Nanobody variants against an ArsR family regulator

The target was an ArsR family transcriptional regulator from the Terrabacteria group. Its binding site was a mostly helical surface, formed by two stretches of the chain, where hydrophobic side chains lay among polar and charged ones.

Target sequence: MKKDTLSLIFTALADPTRRKILTRLAQSEATVKEVSEPFEISAPAISQHIKVLERAGLVERTSKGQWRTLTIRTEPLNEASAWVEKHRSEWNQRFDTLEEHLNTMTKKEEQ

Starting nanobody: QLQLVESGGGLVQPGGSLRLSCAASGFTSNFVGEAWVRQPHGKGLEYIATINLDSGSTWYSDSVKGRFTISRDNAKNTLYLQMNSLKPEDTAMYYCAKTLFPIIPDFVEPYKGQGTQVTVSS

Predicted starting complex, target first:
């Protein structure tokens, strides 16, 4: 199966817990413990969510002394957002073109 | 540590104006967009205006387009909403929010403030 970056990003974003983790990390970097505290789920479950986010390039781990710190990487979010914007814009252009065509046909038939 | 504090709400007559402010404090934020979101009593959230912090691009919902203006003072780290020609339908709790995905601001859960009430009534 072909793994493309966009598919990894949207797969990571499909889960609400992972989206909440990203919002937490957008505020500031955090340890796994700090990220886990607002959630009432197990530490292994949080760890699995973080692995998915790392594979998508959305979260990076670094070491600061004895602590592992998680930071958000927003570049993949910008890529996904640009993809959505491109396709939304293309749909709007197609609709506007169709509408213009229909108006022209109606006007010719009336005159 | 990031805090968003909305102010400027209140009671106003139809046709009136209000200017909402949202002061942000805290540092090292990685959000890429800001928004105004409202919630009428007993109803869901409605995103009414967004601004992309990188491009400056703005978006408005059809319900407020032409009447409301989103703006930002970068030096004060403050987001504004100028609301003109207010209608009773604009009555709601108004929140400012920071978002990671400004094109669809609710897709990645935004960080919201506590809100300020706007009531439009005669």
């Amino acid at each position: 199966m072909k793994k493309d970056t966009l598919s990894l990003i949207f797969t990571a974003l499909a889960d609400p817990t992972r989206r909440k983790i990203l919002t937490r990390l957008a505020q500031s970097e955090a340890t796994v413990k700090e990220v886990s505290e607002p959630f009432e789920i197990s530490a292994p479950a949080i760890s699995q969510h973080i692995k998915v986010l790392e594979r998508a390039g959305l979260v990076e781990r670094t070491s600061k002394g004895q602590w592992r710190t998680l930071t958000i990487r927003t570049e993949p979010l910008n890529e996904a957002s640009a993809w959505v914007e491109k396709h939304r814009s293309e749909w709007n252009q197609r609709f506007d073109t169709l509408e213009e065509h229909l108006n022209t046909m109606t006007k010719k038939e009336e005159q | 540590q990031l805090q968003l504090v909305e102010s400027g709400g209140g009671l106003v007559q139809p046709g009136g104006s209000l200017r909402l402010s949202c002061a942000a404090s805290g540092f090292t934020s990685n959000f890429v967009g800001e928004a105004w979101v409202r919630q009428p009593h007993g109803k869901g959230l409605e995103y009414i205006a967004t601004i992309n912090l990188d491009s400056g691009s703005t978006w408005y919902s059809d319900s407020v387009k032409g009447r409301f203006t989103i703006s930002r003072d970068n030096a004060k780290n403050t987001l504004y909403l100028q609301m003109n020609s207010l209608k009773p339908e604009d009555t709601a709790m108004y929140y400012c929010a920071k978002t990671l995905f400004p094109i669809i601001p609710d897709f990645v859960e935004p960080y919201k403030g506590q809100g300020t009430q706007v009531t439009v009534s005669s």

Residues are numbered sequentially along each chain, not by an antibody scheme. At the start, the binder's CDR1 loop lay near target Ala26, while its CDR3 loop reached both the helix carrying target Arg19 and the one carrying target Ser81. All structures, and all judgments of whether binding rose, fell or held, came from computation rather than measurement. Every mutation was made in the binder, and each variant was built on and compared with the best design so far.

Trial 1. E109Q removed the charge from a CDR3 glutamate that lay against target Lys20 and hydrogen bonded through its backbone to target Thr23. The result was a predicted gain, and the mutation was carried forward. Gln109 rested against Thr23, and contacts rearranged elsewhere. Among other changes, binder Asp106 gained a salt bridge with target Arg19 and binder Phe101 reached target Leu13, while binder Phe107 lost a backbone hydrogen bond to Arg19. The benefit may have come from this resettling more than from the glutamine itself.

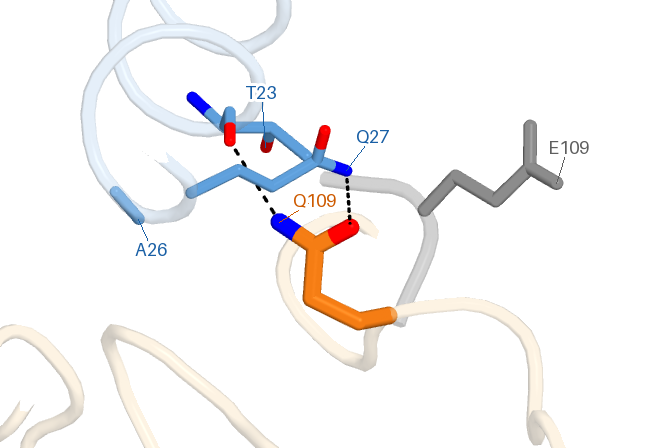
E109Q near target Thr23, Ala26 and Gln27, with the old binder laid onto the new pose, the old side chain gray, the new one orange and target residues blue. Only one of the repeated predictions is pictured each time, with dashes for its possible hydrogen bonds; the text follows the consensus of the predictions, so the two can differ.

Trial 2. F107M put a flexible methionine in place of a CDR3 ring that touched target Leu13, Arg19 and Leu22. Predicted binding was essentially unchanged, and the binder kept Phe107. Methionine reached the same residues, which suggested that this patch could be covered by a nonpolar side chain without a ring.

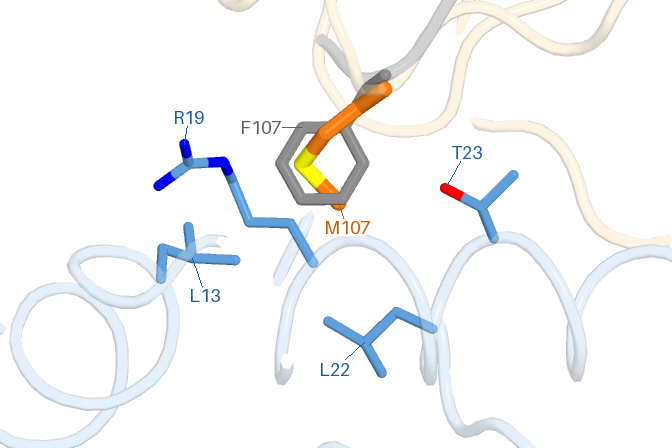
F107M beside target Leu13, Arg19, Leu22 and Thr23.

Trial 3. F101L shortened the CDR3 side chain lying against target Leu13, Ala80 and Ser81. The variant underperformed in silico and was set aside. It could not be placed reliably on the target, so its contacts were unknown. Leucine, though hydrophobic, may have been too small to span the two parts of the site that the ring had joined.

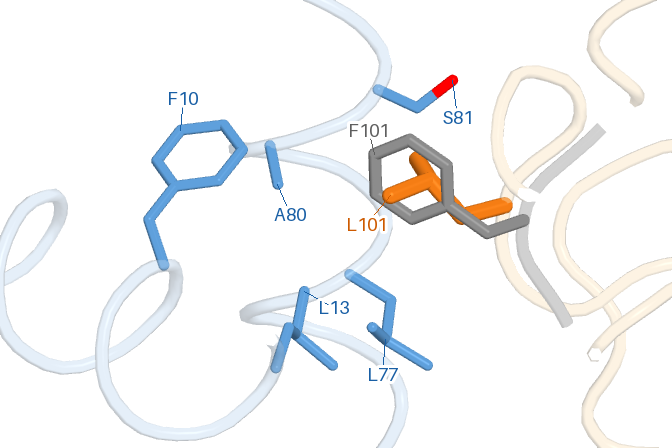
F101L among target Phe10, Leu13, Leu77, Ala80 and Ser81.

Trial 4. V32H introduced a polar ring in CDR1, where valine had touched target Leu77 and Asn78. The mutation was predicted to weaken binding, so valine stayed. No dependable bound structure emerged, but histidine plausibly needed more room and more polar partners than this spot offered.

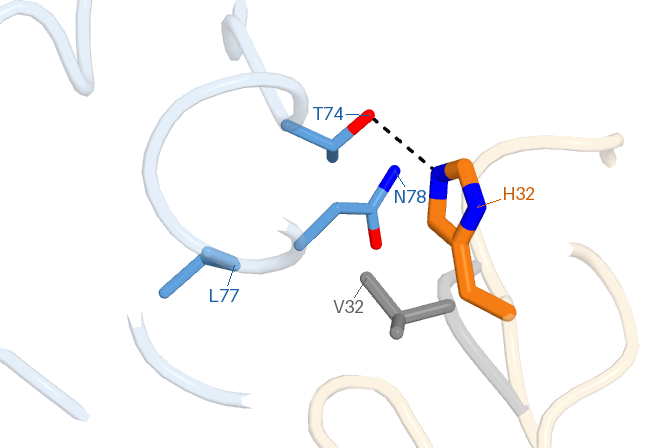
V32H near target Thr74, Leu77 and Asn78.

Trial 5. D106I placed a hydrophobic side chain at the CDR3 position whose aspartate formed a salt bridge with target Arg19. A large predicted loss followed, and the mutation was dropped. The variant's position on the target was uncertain. Isoleucine cannot pair with arginine's positive charge, making the missing salt bridge a likely cause.

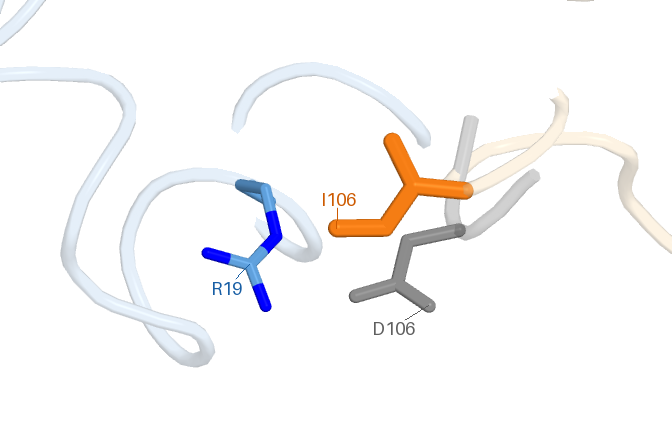
D106I beside target Arg19, with the variant laid onto the earlier design's pose.

Trial 6. L100F enlarged a CDR3 leucine nestled among target Leu22, Ala26, Ile72 and Leu77. By the model, the variant was far less likely to bind, and leucine was retained. There was no trustworthy pose to inspect. The leucine probably already filled this hydrophobic pocket, leaving too little space for a rigid ring.

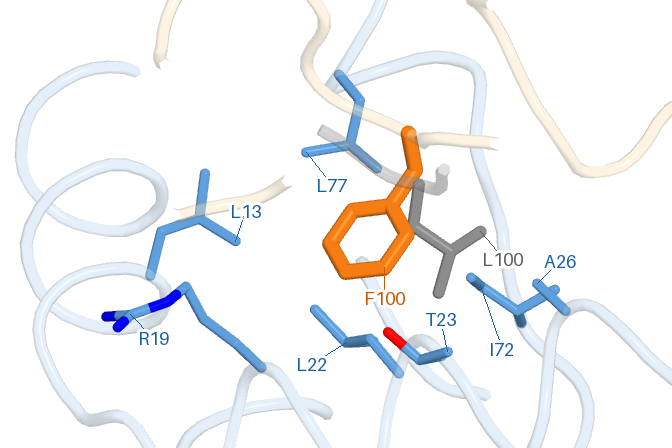
L100F among target residues including Leu22, Ala26, Ile72 and Leu77.

Trial 7. I103F exchanged a CDR3 isoleucine, by then touching only target Val84, for phenylalanine. It outperformed the best design so far in silico and took its place. The ring lay along target Ser81, Val84 and Glu85. In addition, binder Ile104 met target Arg19, and binder Tyr111 hydrogen bonded to the backbone of target Thr23. The wider contact may have helped, but so may the removal of isoleucine, whose branch next to the backbone restricts a loop's shape.

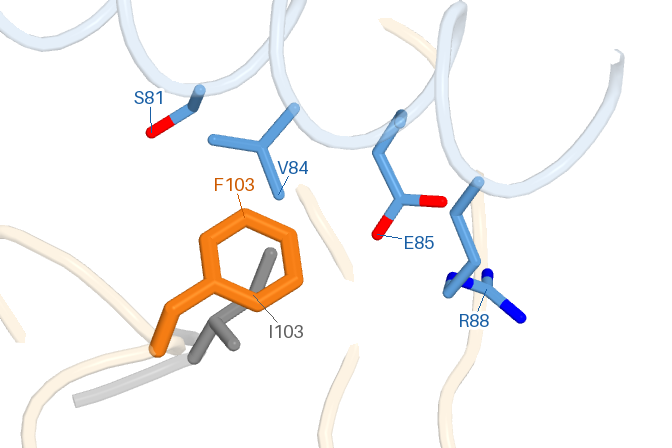
I103F beside target Ser81, Val84, Glu85 and Arg88.

Trial 8. N52H+I104L+P110T altered two binder loops. In CDR2, Asn52 had only grazed target Ser81; in CDR3, Ile104 had touched target Leu13 and Arg19, and Pro110 target Thr23. The combination gave a predicted loss and was not kept. His52 settled against Ser81 and binder Ser57 gained a hydrogen bond to target Glu85, but Leu104 merely brushed Leu13 and Thr110 made no lasting contact. Poorer CDR3 packing may have outweighed the additions, although no single mutation could be blamed.

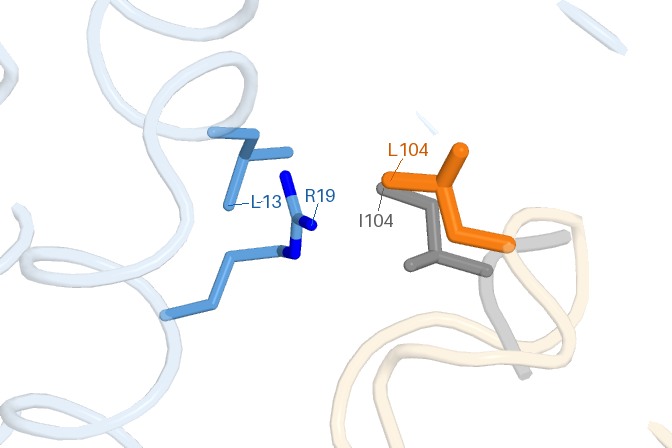
I104L near target Leu13 and Arg19.

Trial 9. N30E+F101L+Y111G changed three contacting residues. Binder Asn30, in CDR1, had hydrogen bonded to the backbone of target Ala26 and touched Ile72. Binder Phe101 had sat among target Phe10, Leu13, Leu77, Ala80 and Ser81, while binder Tyr111 had bonded to the target backbone at Thr23 and leaned on Gln27. The set was predicted to weaken binding greatly and was discarded. No reliable complex was obtained. F101L had already been unfavorable alone and probably contributed, but the three effects could not be separated.

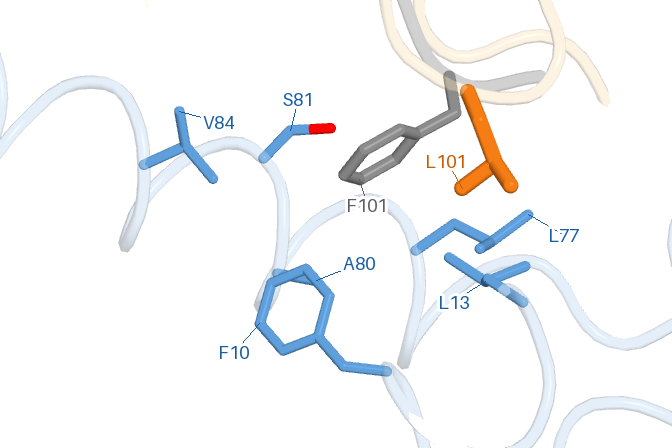
F101L among target Phe10, Leu13, Leu77, Ala80, Ser81 and Val84, with the variant laid onto the earlier design's pose.

Trial 10. N52Y put tyrosine at the CDR2 position where asparagine scarcely reached target Ser81. The model rated this variant more likely to bind, and it became the best design so far. Tyr52 lay against target Ser81 and Glu85 and hydrogen bonded to the glutamate. Its length probably closed a gap, supplying both a ring to cover the helix and a hydroxyl suited to a carboxylate.

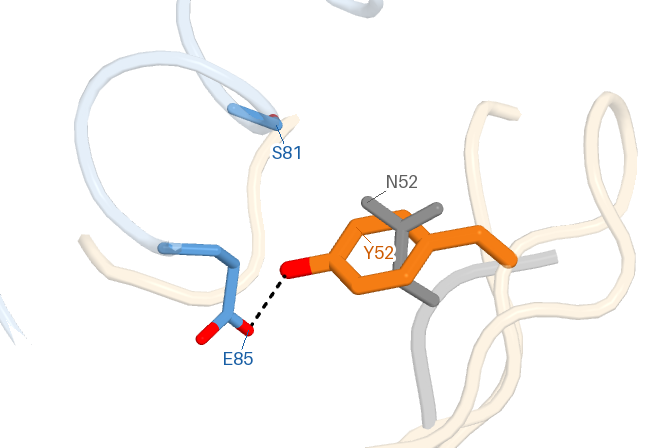
N52Y beside target Ser81 and Glu85.

Trial 11. L100F was tried again, now in a binder carrying Tyr52 and Phe103, with the leucine still surrounded by target Leu22, Ala26, Ile72 and Leu77. The variant underperformed by a wide margin in silico and was rejected. Once more it had no dependable pose. The repeat suggested a local size limit that mutations elsewhere had not relieved.

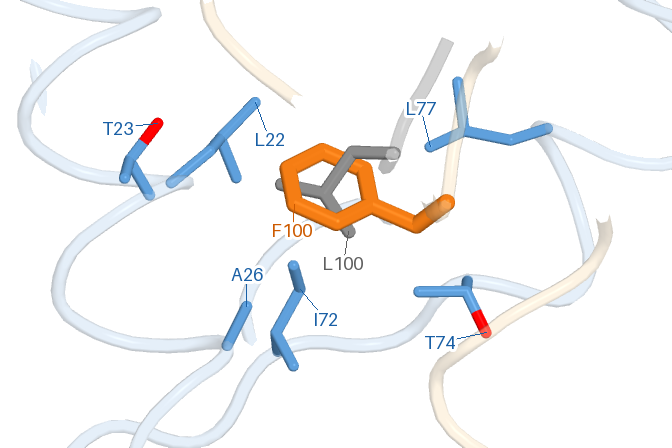
L100F among target Leu22, Thr23, Ala26, Ile72, Thr74 and Leu77.

Trial 12. F31W+Y52V+P102T changed one residue in each CDR. Binder Phe31 had touched target Ala26, binder Tyr52 had covered target Ser81 and hydrogen bonded to Glu85, and binder Pro102 had skimmed Ser81. The predicted loss was large, and none of the three was kept. The binder shifted, with Trp31 still on Ala26, Val52 touching Glu85 without a hydrogen bond, and Thr102 making no consistent contact. Binder Phe103 also left Ser81, while binder Ser57 met Glu85. Losing the tyrosine plausibly mattered, though the bulkier tryptophan or the loss of proline's rigidity could have too.

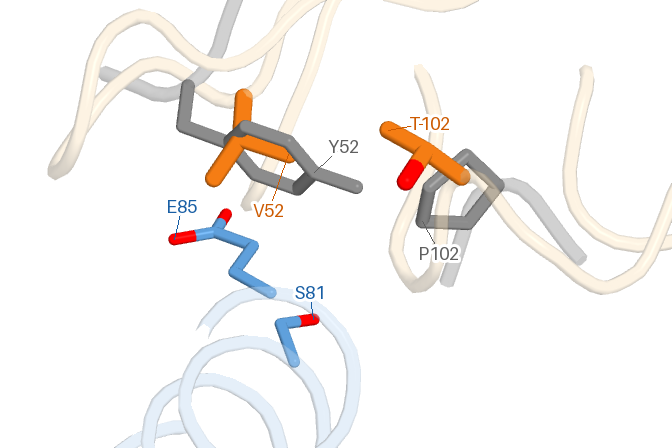
Y52V+P102T near target Ser81 and Glu85.

Trial 13. N30I substituted isoleucine for the CDR1 asparagine that touched target Ala26 and Ile72 and hydrogen bonded to the Ala26 backbone. Binding was predicted to weaken sharply, so asparagine remained. Ile30 kept only a packing contact with Ala26, and binder Leu100 lost touch with target Leu77. The amide's hydrogen bond, which isoleucine cannot make, may have helped seat both loops.

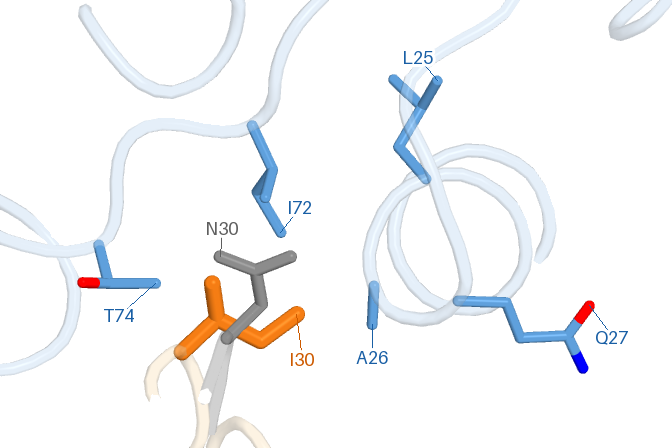
N30I near target Leu25, Ala26, Gln27, Ile72 and Thr74.

Trial 14. F107Y added a hydroxyl to the CDR3 ring resting on target Leu13, Arg19 and Leu22. This made the design much less likely to bind, by the model, and it was not adopted. Tyr107 left that patch and hydrogen bonded to target Thr23 as the binder moved. Binder Phe101 traded target Ala80 and Ser81 for Arg19, Leu22 and Leu77, and binder Tyr52 lost its bond to target Glu85. Since methionine had been tolerated, the likely problem was fitting a polar tip into a largely nonpolar patch.

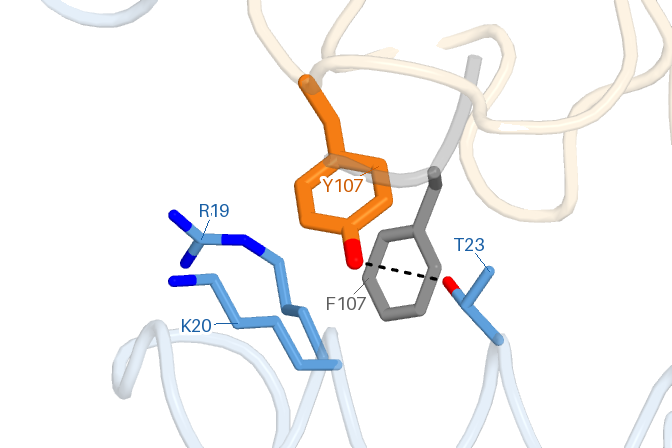
F107Y near target Arg19, Lys20 and Thr23, with the old binder laid onto the new pose.

Trial 15. Y111N put a small amide at the end of CDR3, where tyrosine had lain on target Thr23 and Gln27 and hydrogen bonded to the Thr23 backbone. The outcome was a large predicted loss, and the mutation was left behind. The variant could not be positioned with confidence. Asparagine can form hydrogen bonds, but it probably lacked the reach and broad face of the ring.

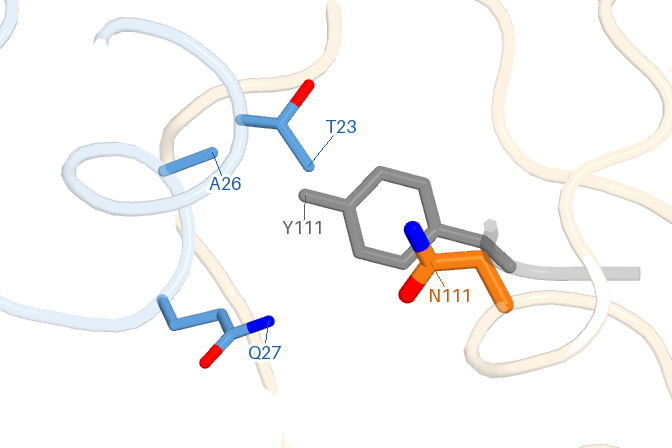
Y111N near target Thr23, Ala26 and Gln27, with the variant laid onto the earlier design's pose.

Trial 16. Q109E+P110A+Y111F changed three consecutive CDR3 residues. Binder Gln109 by then had no stable target contact, binder Pro110 touched target Thr23, and binder Tyr111 touched target Thr23 and Gln27 while bonding to the Thr23 backbone. The combination was predicted to strengthen binding and was carried forward. Glu109 made no stable contact either, and Ala110 only grazed Thr23. Phe111 lacked the hydrogen bond but spread across target Thr23, Ala26 and Gln27, and binder Phe27 gained contact with target Gln27. Better aromatic packing was a plausible cause, though the credit belonged to the set as a whole.

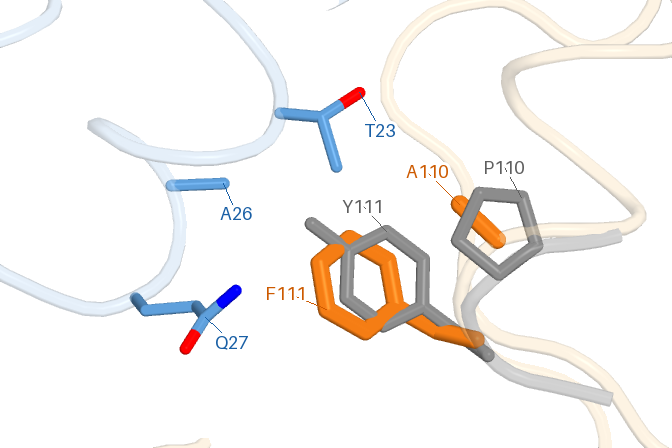
P110A+Y111F beside target Thr23, Ala26 and Gln27.

Trial 17. F103L replaced the CDR3 ring lying along target Ser81, Val84 and Glu85 with leucine. The two designs performed about equally in silico, and Phe103 stayed. Leu103 touched only Val84, and binder Ile104 lost contact with target Arg19. Isoleucine had also touched only Val84 yet had trailed phenylalanine, so the contacts did not explain the tie. Leucine's more distant branch point, or the intervening mutations, may have made the difference.

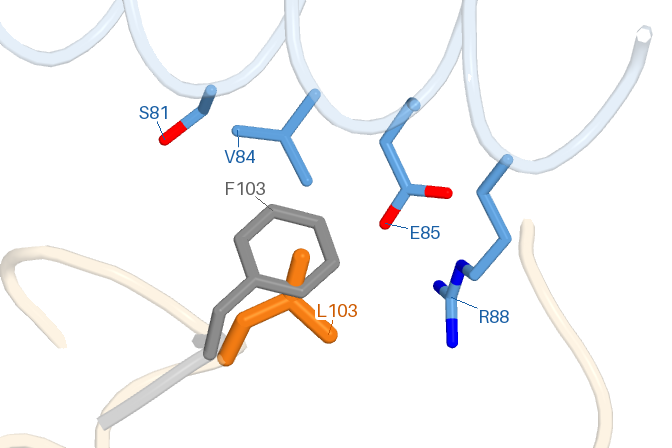
F103L beside target Ser81, Val84, Glu85 and Arg88.

Trial 18. F31T placed a small polar residue in CDR1, where phenylalanine had made only glancing contact with target Ala26 and Thr74. The variant underperformed severely in silico and was not kept. Thr31 still brushed Ala26, while binder Phe27 lost contact with target Gln27. These small changes hardly accounted for so large an effect; the ring may have supported the shape of CDR1 itself.

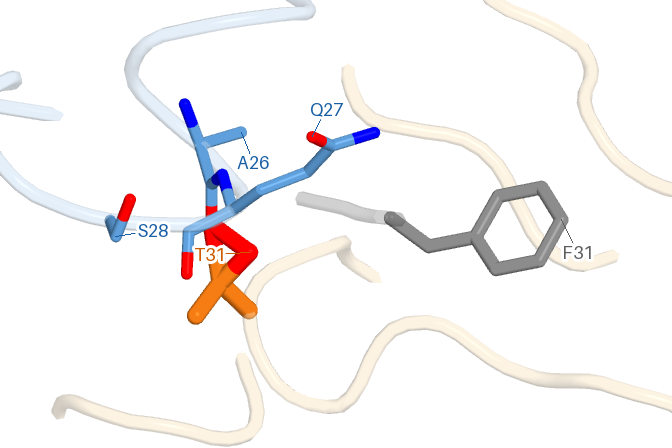
F31T near target Ala26, Gln27 and Ser28, with the old binder laid onto the new pose.

The best design overall came from trial 16. It differed from the start by N52Y+I103F+P110A+Y111F, position 109 having returned to glutamate. It far outperformed the starting nanobody in silico, and its interface was predicted with confidence.

Final design: QLQLVESGGGLVQPGGSLRLSCAASGFTSNFVGEAWVRQPHGKGLEYIATIYLDSGSTWYSDSVKGRFTISRDNAKNTLYLQMNSLKPEDTAMYYCAKTLFPFIPDFVEAFKGQGTQVTVSS

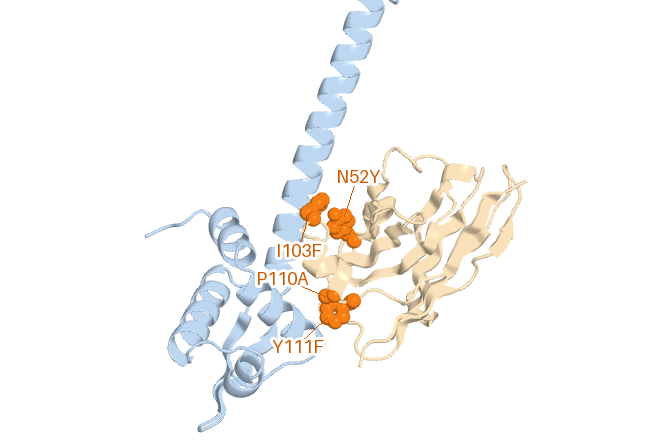
The whole final complex, with the target pale blue, the binder pale orange and side chains that differ from the start shown as orange spheres.

Against this target, the predictions favored a closely fitted hydrophobic center in the binder's CDR3. That meant leucine at 100 for the pocket of target Leu22, Ala26, Ile72 and Leu77, and phenylalanine at 101 against target Phe10, Leu13, Ala80 and Ser81. Binder position 107 accepted phenylalanine or methionine, position 103 accepted phenylalanine or leucine, and position 111 did best with an aromatic ring over target Thr23 and Gln27.

Around that center, they favored polar groups with specific partners: binder Asn30 for the backbone of target Ala26, binder Asp106 for target Arg19, and binder Tyr52 for target Glu85. They also favored keeping the binder's Val32 and Phe31, despite the latter's scant contact. The binder changes to avoid, by the model, were a ring at 100, a smaller side chain at 101, a hydroxyl on the ring at 107, histidine at 32, small polar residues at 31 or 111, and hydrophobic replacements at 30 or 106.